# Designing a nanobody against a polymerase beta nucleotidyltransferase domain-containing protein

The target is a polymerase beta nucleotidyltransferase domain-containing protein from unclassified Candidatus Omnitrophota.

Target sequence: MLKSAIEVKKIARKTAHFLKNNIEIERGYLFGSYAIGTPHKDSDIDLAFFSPTVNKMRLDDKITFLSKMAREVDSAVEIHLFAATCLKEARPTNFYGHIIKTGKRIV

Starting nanobody, numbered sequentially along the chain: EVQLVESGGGLVQPGGSLRLSCAASGYTSSPIVIGWYRQAPGKGREFVAAIVQRVIYLYADSVKGRFTISRDNSKNTVYLQMNSLRAEDTAVYYCAAGLTDSSDWKYWGQGTQVTVSS

This is the structural model for those sequences.
């Protein structure tokens, strides 16, 4: 279902809030069609978060925490979760650079 | 029984790209987690990327934004797009899936070989 910019911003902030219960967030971005302004009714809400503490968690613990959180967020959301050190690896030719170049800062 | 079938591996030059596919079948319910591991010669299996609860996308630091995991809901297929490939990406790539929120990777594909060499 197509969402308004106000709804998308509210969903993004709520998602960041849930994440902050378990990890620190250094930066968050809305990217993809909603950030570019070309969403359609089946578009996902693409969010990227960069966390200085996410790599301190074991993979098993991350999956358990994120599985529980996923039930609390809007089903249209796609959350890409990265270590904050990945910001230093941003290049025009990689995924991090794409997110930063085309996205809208939300945290 | 759940089956995972990988495809798309091959020989590629450094700097090249490959797209791996994982066709999943036999689910009685959707997996909690599905994703990719790789195993280089003489090394243990290394996490690459995963989708959690169909909405959360995780990546290992080692792929440094060069790899993207995605899904096609209509085909029950998960993809790994691998760009800017390097010799150190040479490995057997395995699709894996878990049915619990404890990351118990119960199901594994047979693997597809990716070789990055000039």
């Amino acid at each position: 279902m197509l969402k308004s910019a106000i709804e998308v911003k509210k969903i993004a902030r709520k998602t960041a809030h849930f994440l902050k219960n378990n990890i620190e967030i250094e930066r968050g971005y809305l990217f993809g069609s909603y950030a570019i302004g070309t969403p359609h009714k089946d578009s996902d809400i693409d969010l990227a978060f960069f966390s200085p503490t996410v790599n301190k968690m074991r993979l098993d613990d991350k999956i358990t925490f994120l599985s529980k959180m996923a039930r609390e967020v809007d089903s249209a959301v796609e959350i890409h979760l990265f270590a904050a050190t990945c910001l230093k690896e941003a290049r025009p030719t990689n995924f991090y650079g794409h997110i930063i170049k085309t996205g809208k800062r939300i945290v | 029984e759940v089956q995972l079938v990988e495809s798309g591996g091959g020989l590629v030059q450094p700097g090249g790209s490959l797209r791996l596919s994982c066709a999943a079948s036999g689910y009685t319910s959707s997996p909690i987690v599905i994703g990719w591991y790789r195993q280089a010669p003489g090394k243990g299996r290394e996490f690459v990327a995963a989708i959690v609860q169909r909405v959360i996308y995780l990546y290992a630091d080692s792929v440094k934004g060069r790899f993207t995991i995605s899904r096609d809901n209509s085909k029950n297929t998960v993809y790994l797009q691998m760009n800017s490939l390097r010799a150190e990406d040479t490995a057997v790539y395995y699709c894996a899936a878990g049915l619990t929120d404890s990351s118990d990777w119960k199901y594994w594909g047979q693997g597809t070989q990716v070789t990055v060499s000039s």

All structures and binding effects described here are computed predictions, and none has been measured.

## The CDR2 strand and the CDR3 loop

Q: Step 1 introduces Y57→D in the binder's CDR2. How does it fare?

A: Predicted binding is far weaker. Y57 pairs its backbone with target strand residues I79 and L81, lies against E78 and H80, and hydrogen-bonds to E78. Aspartate yields no reliable pose, plausibly because it removes the ring and brings a negative charge near E78.

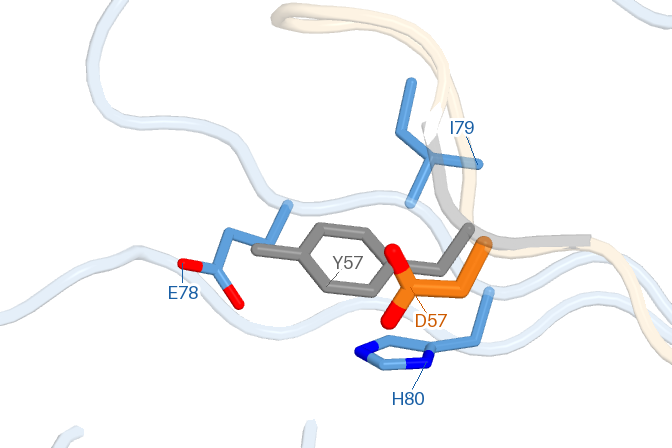
Y57→D is laid onto the earlier pose, with the old side chain gray, the new one orange and target E78, I79 and H80 blue. In every panel, a dashed line is a polar contact in that particular model; some don't hold up in repeat predictions, and the text doesn't count them.

Q: What does Y57→T do in step 2?

A: It also underperforms badly in silico, with no dependable binding mode. Threonine is neutral and suits strands, so losing the ring probably matters regardless of charge.

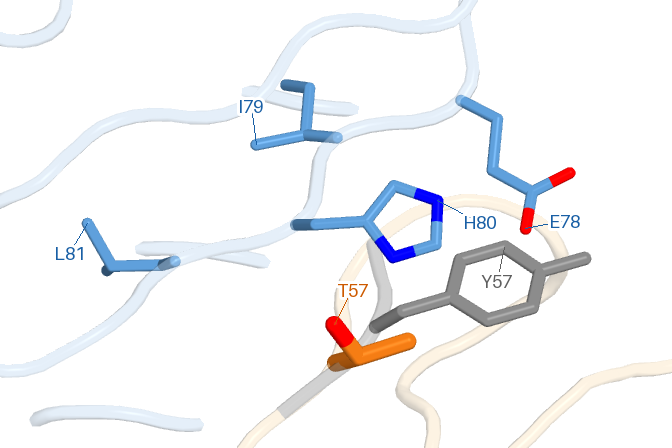
Y57→T is shown with target E78, I79, H80 and L81.

Q: Step 3 combines Y57→G/L58→Y. What follows?

A: Predicted binding falls sharply, and the complex is uncertain. Glycine removes the ring and loosens the backbone, while tyrosine may crowd the spot where binder L58 meets target L66 and L81. Either could be responsible.

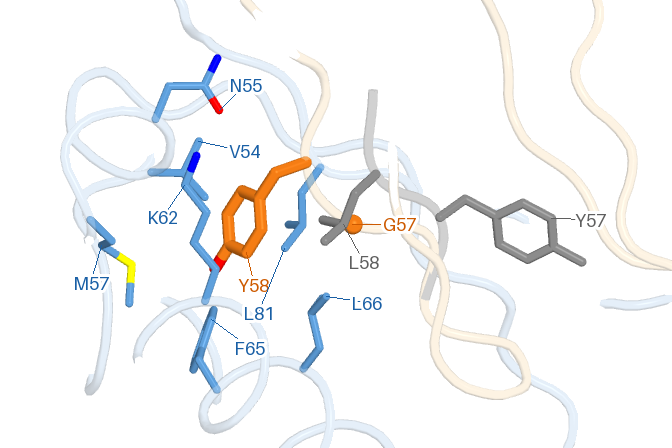
Y57→G/L58→Y appears with target residues including K62, L66 and L81.

Q: How does Y59→T/D101→Q, spanning CDR2 and CDR3, perform in step 4?

A: It outperforms the start in silico and becomes the best design so far. T59 gives up the tyrosine's contact with target F82, while Q101 keeps a backbone hydrogen bond to target T64. Neither mutation can be credited alone.

The binder also shifts. Its R54 gains a salt bridge to target D44 and its V52 reaches A70, while its V55 loses backbone pairing with I79.

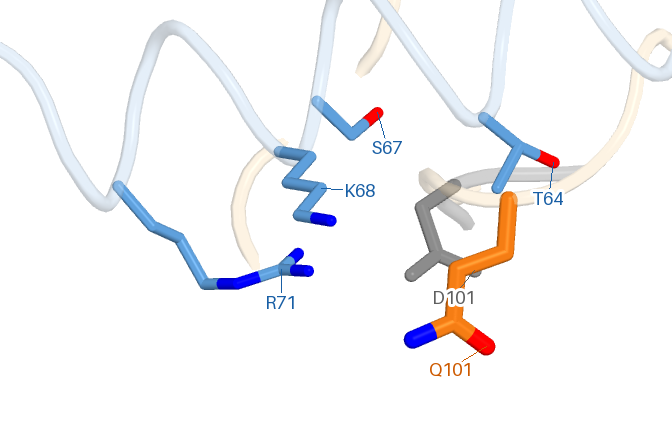
D101→Q is shown with target T64, S67, K68 and R71.

## CDR2 between the target's helix and strand

Q: What happens with V52→T in step 5?

A: Predicted binding is much weaker than for the best design so far. Binder V52 rests against target helix residues L66 and A70. Threonine is similar in shape but gives no trustworthy pose, suggesting that this nonpolar patch tolerates a hydroxyl poorly.

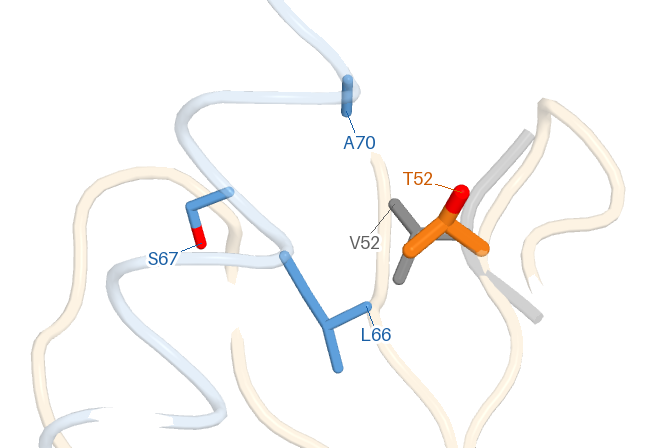
V52→T is drawn beside target L66, S67 and A70.

Q: Step 6 makes Y57→E. What is the effect?

A: The variant underperforms heavily in silico. In the shifted pose, binder Y57 sits among target V54, K62, L66 and L81 and hydrogen-bonds to N55 and K62. Glutamate finds no convincing placement despite the nearby lysine, again pointing to a need for the ring.

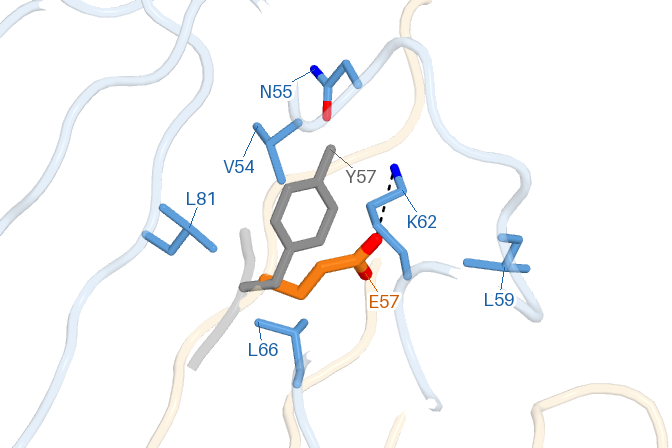
Y57→E appears with target V54, N55, L59, K62, L66 and L81.

Q: How does V52→F compare in step 7?

A: Predicted binding is far weaker, with no settled pose. Phenylalanine is nonpolar but probably too bulky for valine's place against target L66 and A70.

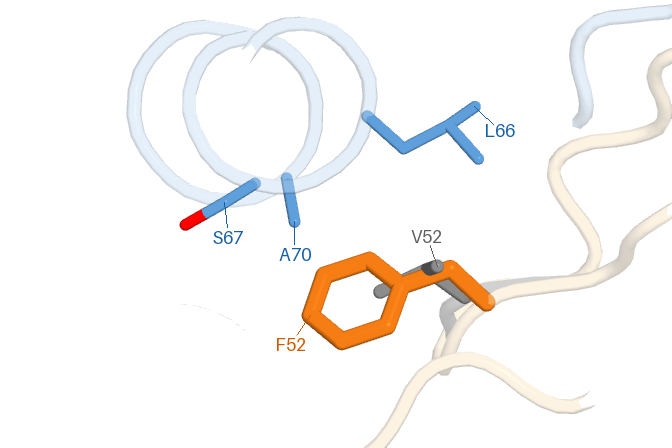
V52→F is drawn beside target L66, S67 and A70.

Q: What comes of R54→V/L58→Y in step 8?

A: The pair underperforms by a wide margin in silico and cannot be placed reliably. Valine cannot make binder R54's salt bridges to target D44 and E78, and tyrosine enlarges a side chain that now lies against target F82. Their effects cannot be separated.

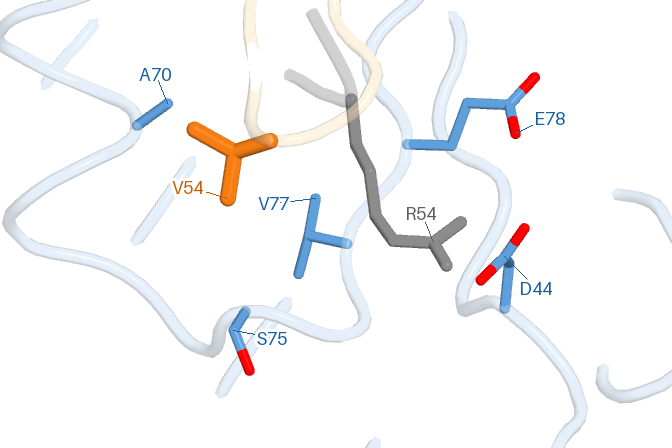
R54→V is shown with target D44, A70, S75, V77 and E78.

## Contacts along the target helix

Q: Step 9 places S103→N in CDR3. How does it do?

A: Predicted binding weakens greatly, leaving the pose in doubt. Binder S103 touches target L59 and hydrogen-bonds to D60 through both backbone and side chain. The longer asparagine may not fit that geometry.

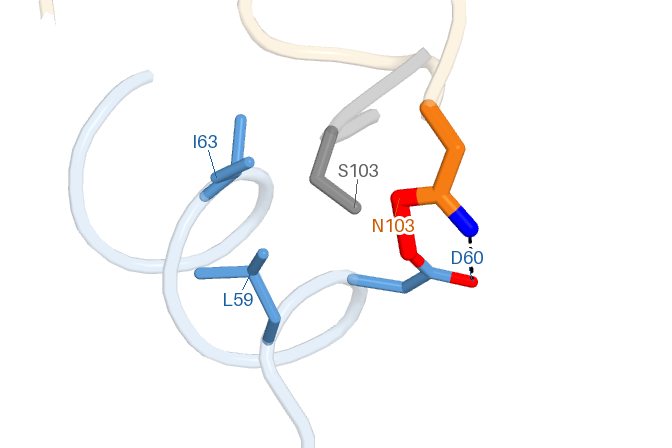
S103→N appears with target L59, D60 and I63.

Q: What is the result of Y57→F/L58→Y in step 10?

A: It underperforms severely in silico, without a credible pose. Phenylalanine lacks the hydroxyl that Y57 offers target N55 and K62, while Y58 adds bulk near target F82. Either change might explain the loss.

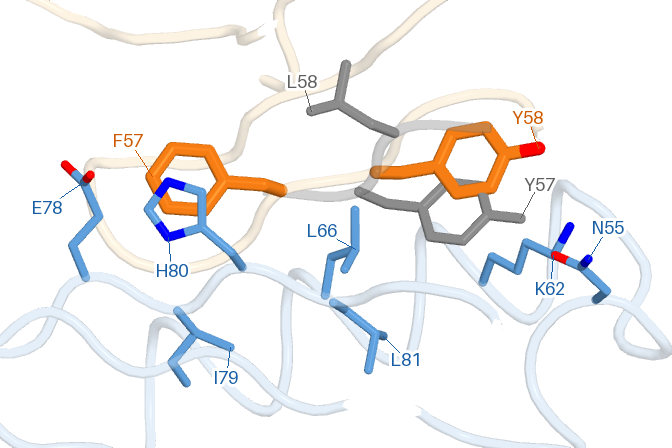
Y57→F/L58→Y is laid onto the earlier pose, with target residues including N55, K62, E78 and H80.

Q: Step 11 introduces Q53→R in CDR2. What changes?

A: Predicted binding is stronger, and R53 joins T59 and Q101 in the best design so far. Both glutamine and arginine lie against target A70, so the contacts do not explain the gain.

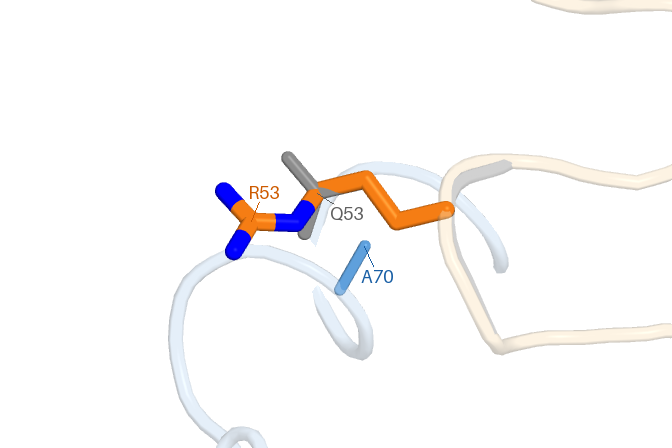
Q53→R is drawn beside target A70.

Q: How does V33→D/L58→I fare in step 12?

A: It falls far behind in silico and has no reliable pose. CDR1 residue V33 touches target I63, a nonpolar surface where burying aspartate is likely costly. Isoleucine also reshapes the side chain facing target F82, so the cause remains open.

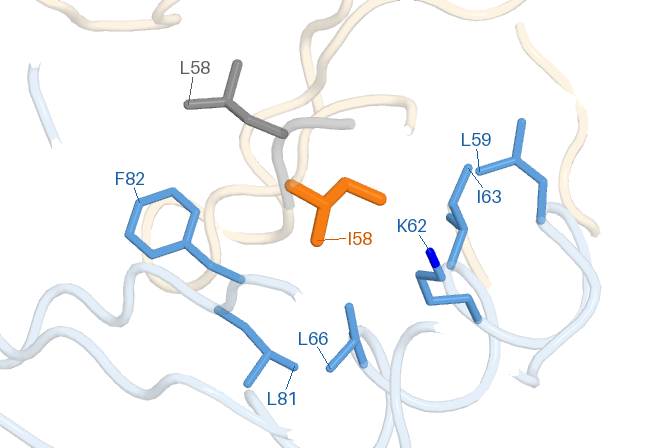
L58→I is shown with target L59, K62, I63, L66, L81 and F82.

Q: What does W105→Y in CDR3 do in step 13?

A: Predicted binding is much weaker. Tryptophan rests on target I63, whereas the smaller tyrosine only grazes it. The binder shifts: its Y37 reaches target L59, but its R54 loses backbone pairing with I79 and its V55 leaves L66 and A70. The larger ring may help hold the whole interface in position.

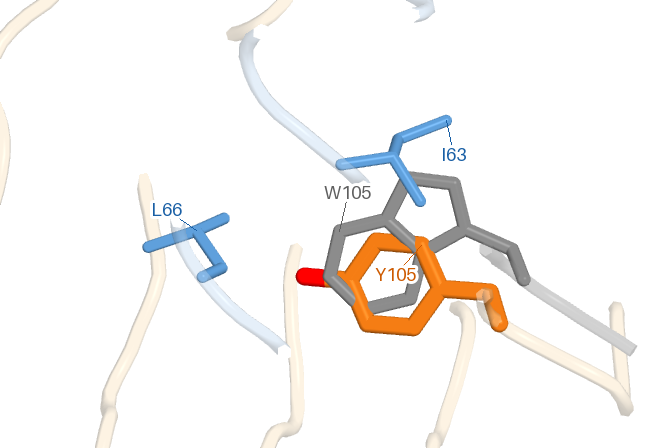
W105→Y appears with target I63 and L66, with the old binder laid onto the new pose.

## The strand edge and the adjoining helix face

Q: Step 14 makes Y57→F alone. How does it compare?

A: It outperforms the best design so far in silico and is carried forward. Y57 lies among target V54, K62, L66 and L81, with a hydrogen bond to K62. F57 instead lies along E78, I79 and H80 and pairs its backbone with I79 and L81, much as the starting tyrosine does.

In this shift, binder V52 trades target A70 for I63, binder R53 gains hydrogen bonds to S67, and binder R54 loses its salt bridge to D44. Removing the hydroxyl may favor the ring's place along the strand. This casts suspicion on L58→Y in step 10, although that variant also lacks R53.

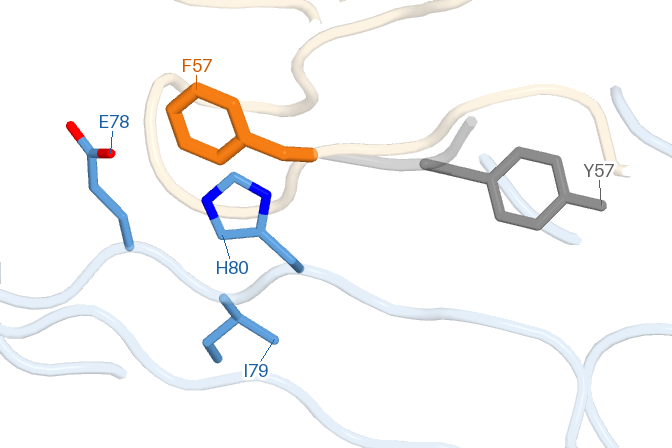
Y57→F appears with target E78, I79 and H80, with the old binder laid onto the new pose.

Q: What follows from I32→L in CDR1 in step 15?

A: Predicted binding drops steeply. Leucine settles against target S67, which isoleucine hardly reaches. However, binder V33 loses target I63, binder V55 loses V73, and binder K64 loses its salt bridge to E89. The local gain seems to cost a better fit elsewhere.

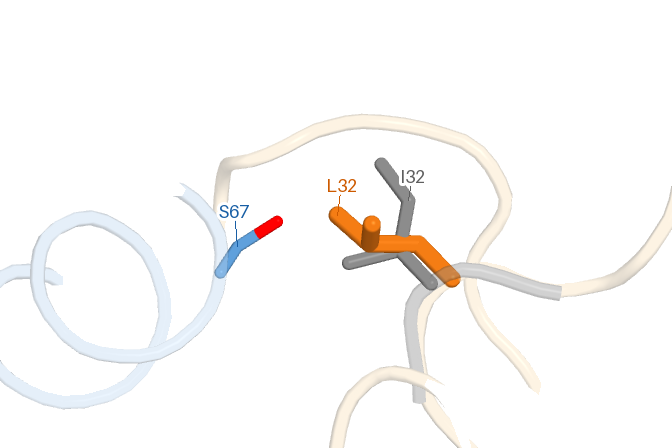
I32→L is drawn beside target S67.

Q: Step 16 puts I56→K in CDR2. What happens?

A: It underperforms greatly in silico, with no well-defined pose. Binder I56 sits between helix and strand against target L66, A70 and I79, a nonpolar site that probably disfavors a buried charge.

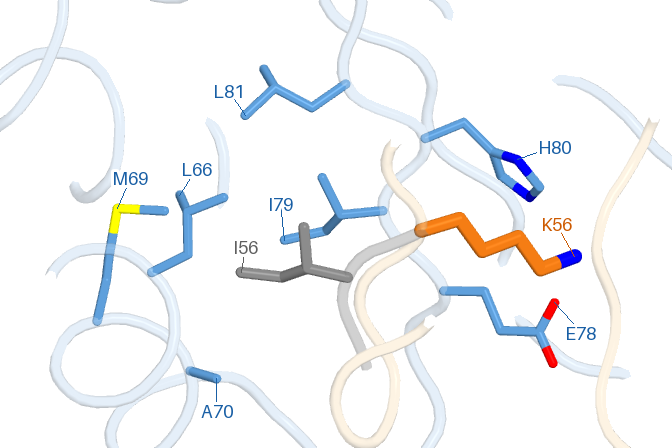
I56→K is laid onto the earlier pose, with target residues including L66, M69, A70 and I79.

Q: How does V52→E perform in step 17?

A: Predicted binding is far weaker and the pose is unresolved. Binder V52 now contacts target I63, L66 and S67, and glutamate is likely too long and too polar for that space.

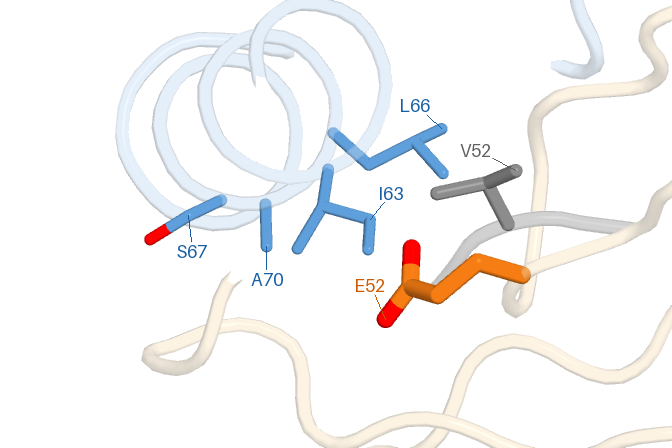
V52→E is shown with target I63, L66, S67 and A70.

## The whole interface

The best design overall carries Q53→R/Y57→F/Y59→T/D101→Q. It far outperforms the start in silico, and its interface is predicted with confidence.

Final sequence: EVQLVESGGGLVQPGGSLRLSCAASGYTSSPIVIGWYRQAPGKGREFVAAIVRRVIFLTADSVKGRFTISRDNSKNTVYLQMNSLRAEDTAVYYCAAGLTQSSDWKYWGQGTQVTVSS

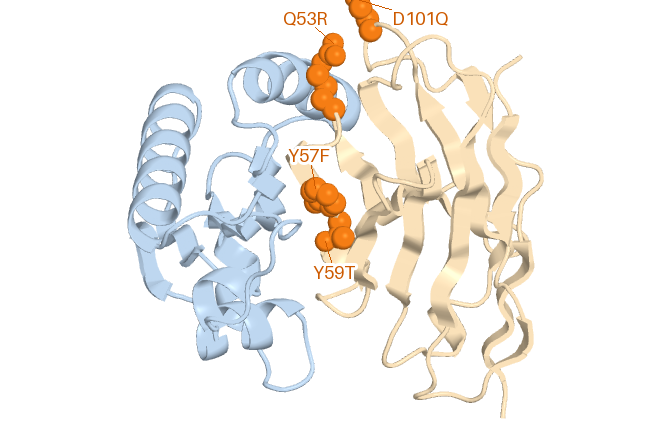
The final complex shows the target in pale blue and the binder in pale orange, with side chains that differ from the start as orange spheres.

Along the target strand, the predictions favor backbone pairing from binder V55 and F57 to target I79 and L81. Position 57 appears to need an aromatic ring, with phenylalanine preferred in the final background.

Against the helix, they favor closely fitting nonpolar side chains. Binder V33, V52 and W105 cover target I63, binder V52, I56 and L58 meet L66, and binder F47 touches L59. Binder R53 hydrogen-bonds to target S67 despite the like charge of target R71 nearby, and a small serine at binder position 103 suits target D60.

The modelled framework adds polar contacts: binder K64 and R71 form salt bridges with target E89 and E78, respectively, binder D61 hydrogen-bonds to N55, and the backbone of binder G65 bonds to F95 and Y96.

The predictions disfavor removing the binder's ring at 57, adding polarity or bulk at 52, and placing leucine at 32, lysine at 56, asparagine at 103 or tyrosine at 105. V33→D, R54→V and replacements of L58 also merit caution, though they appear only in paired mutations.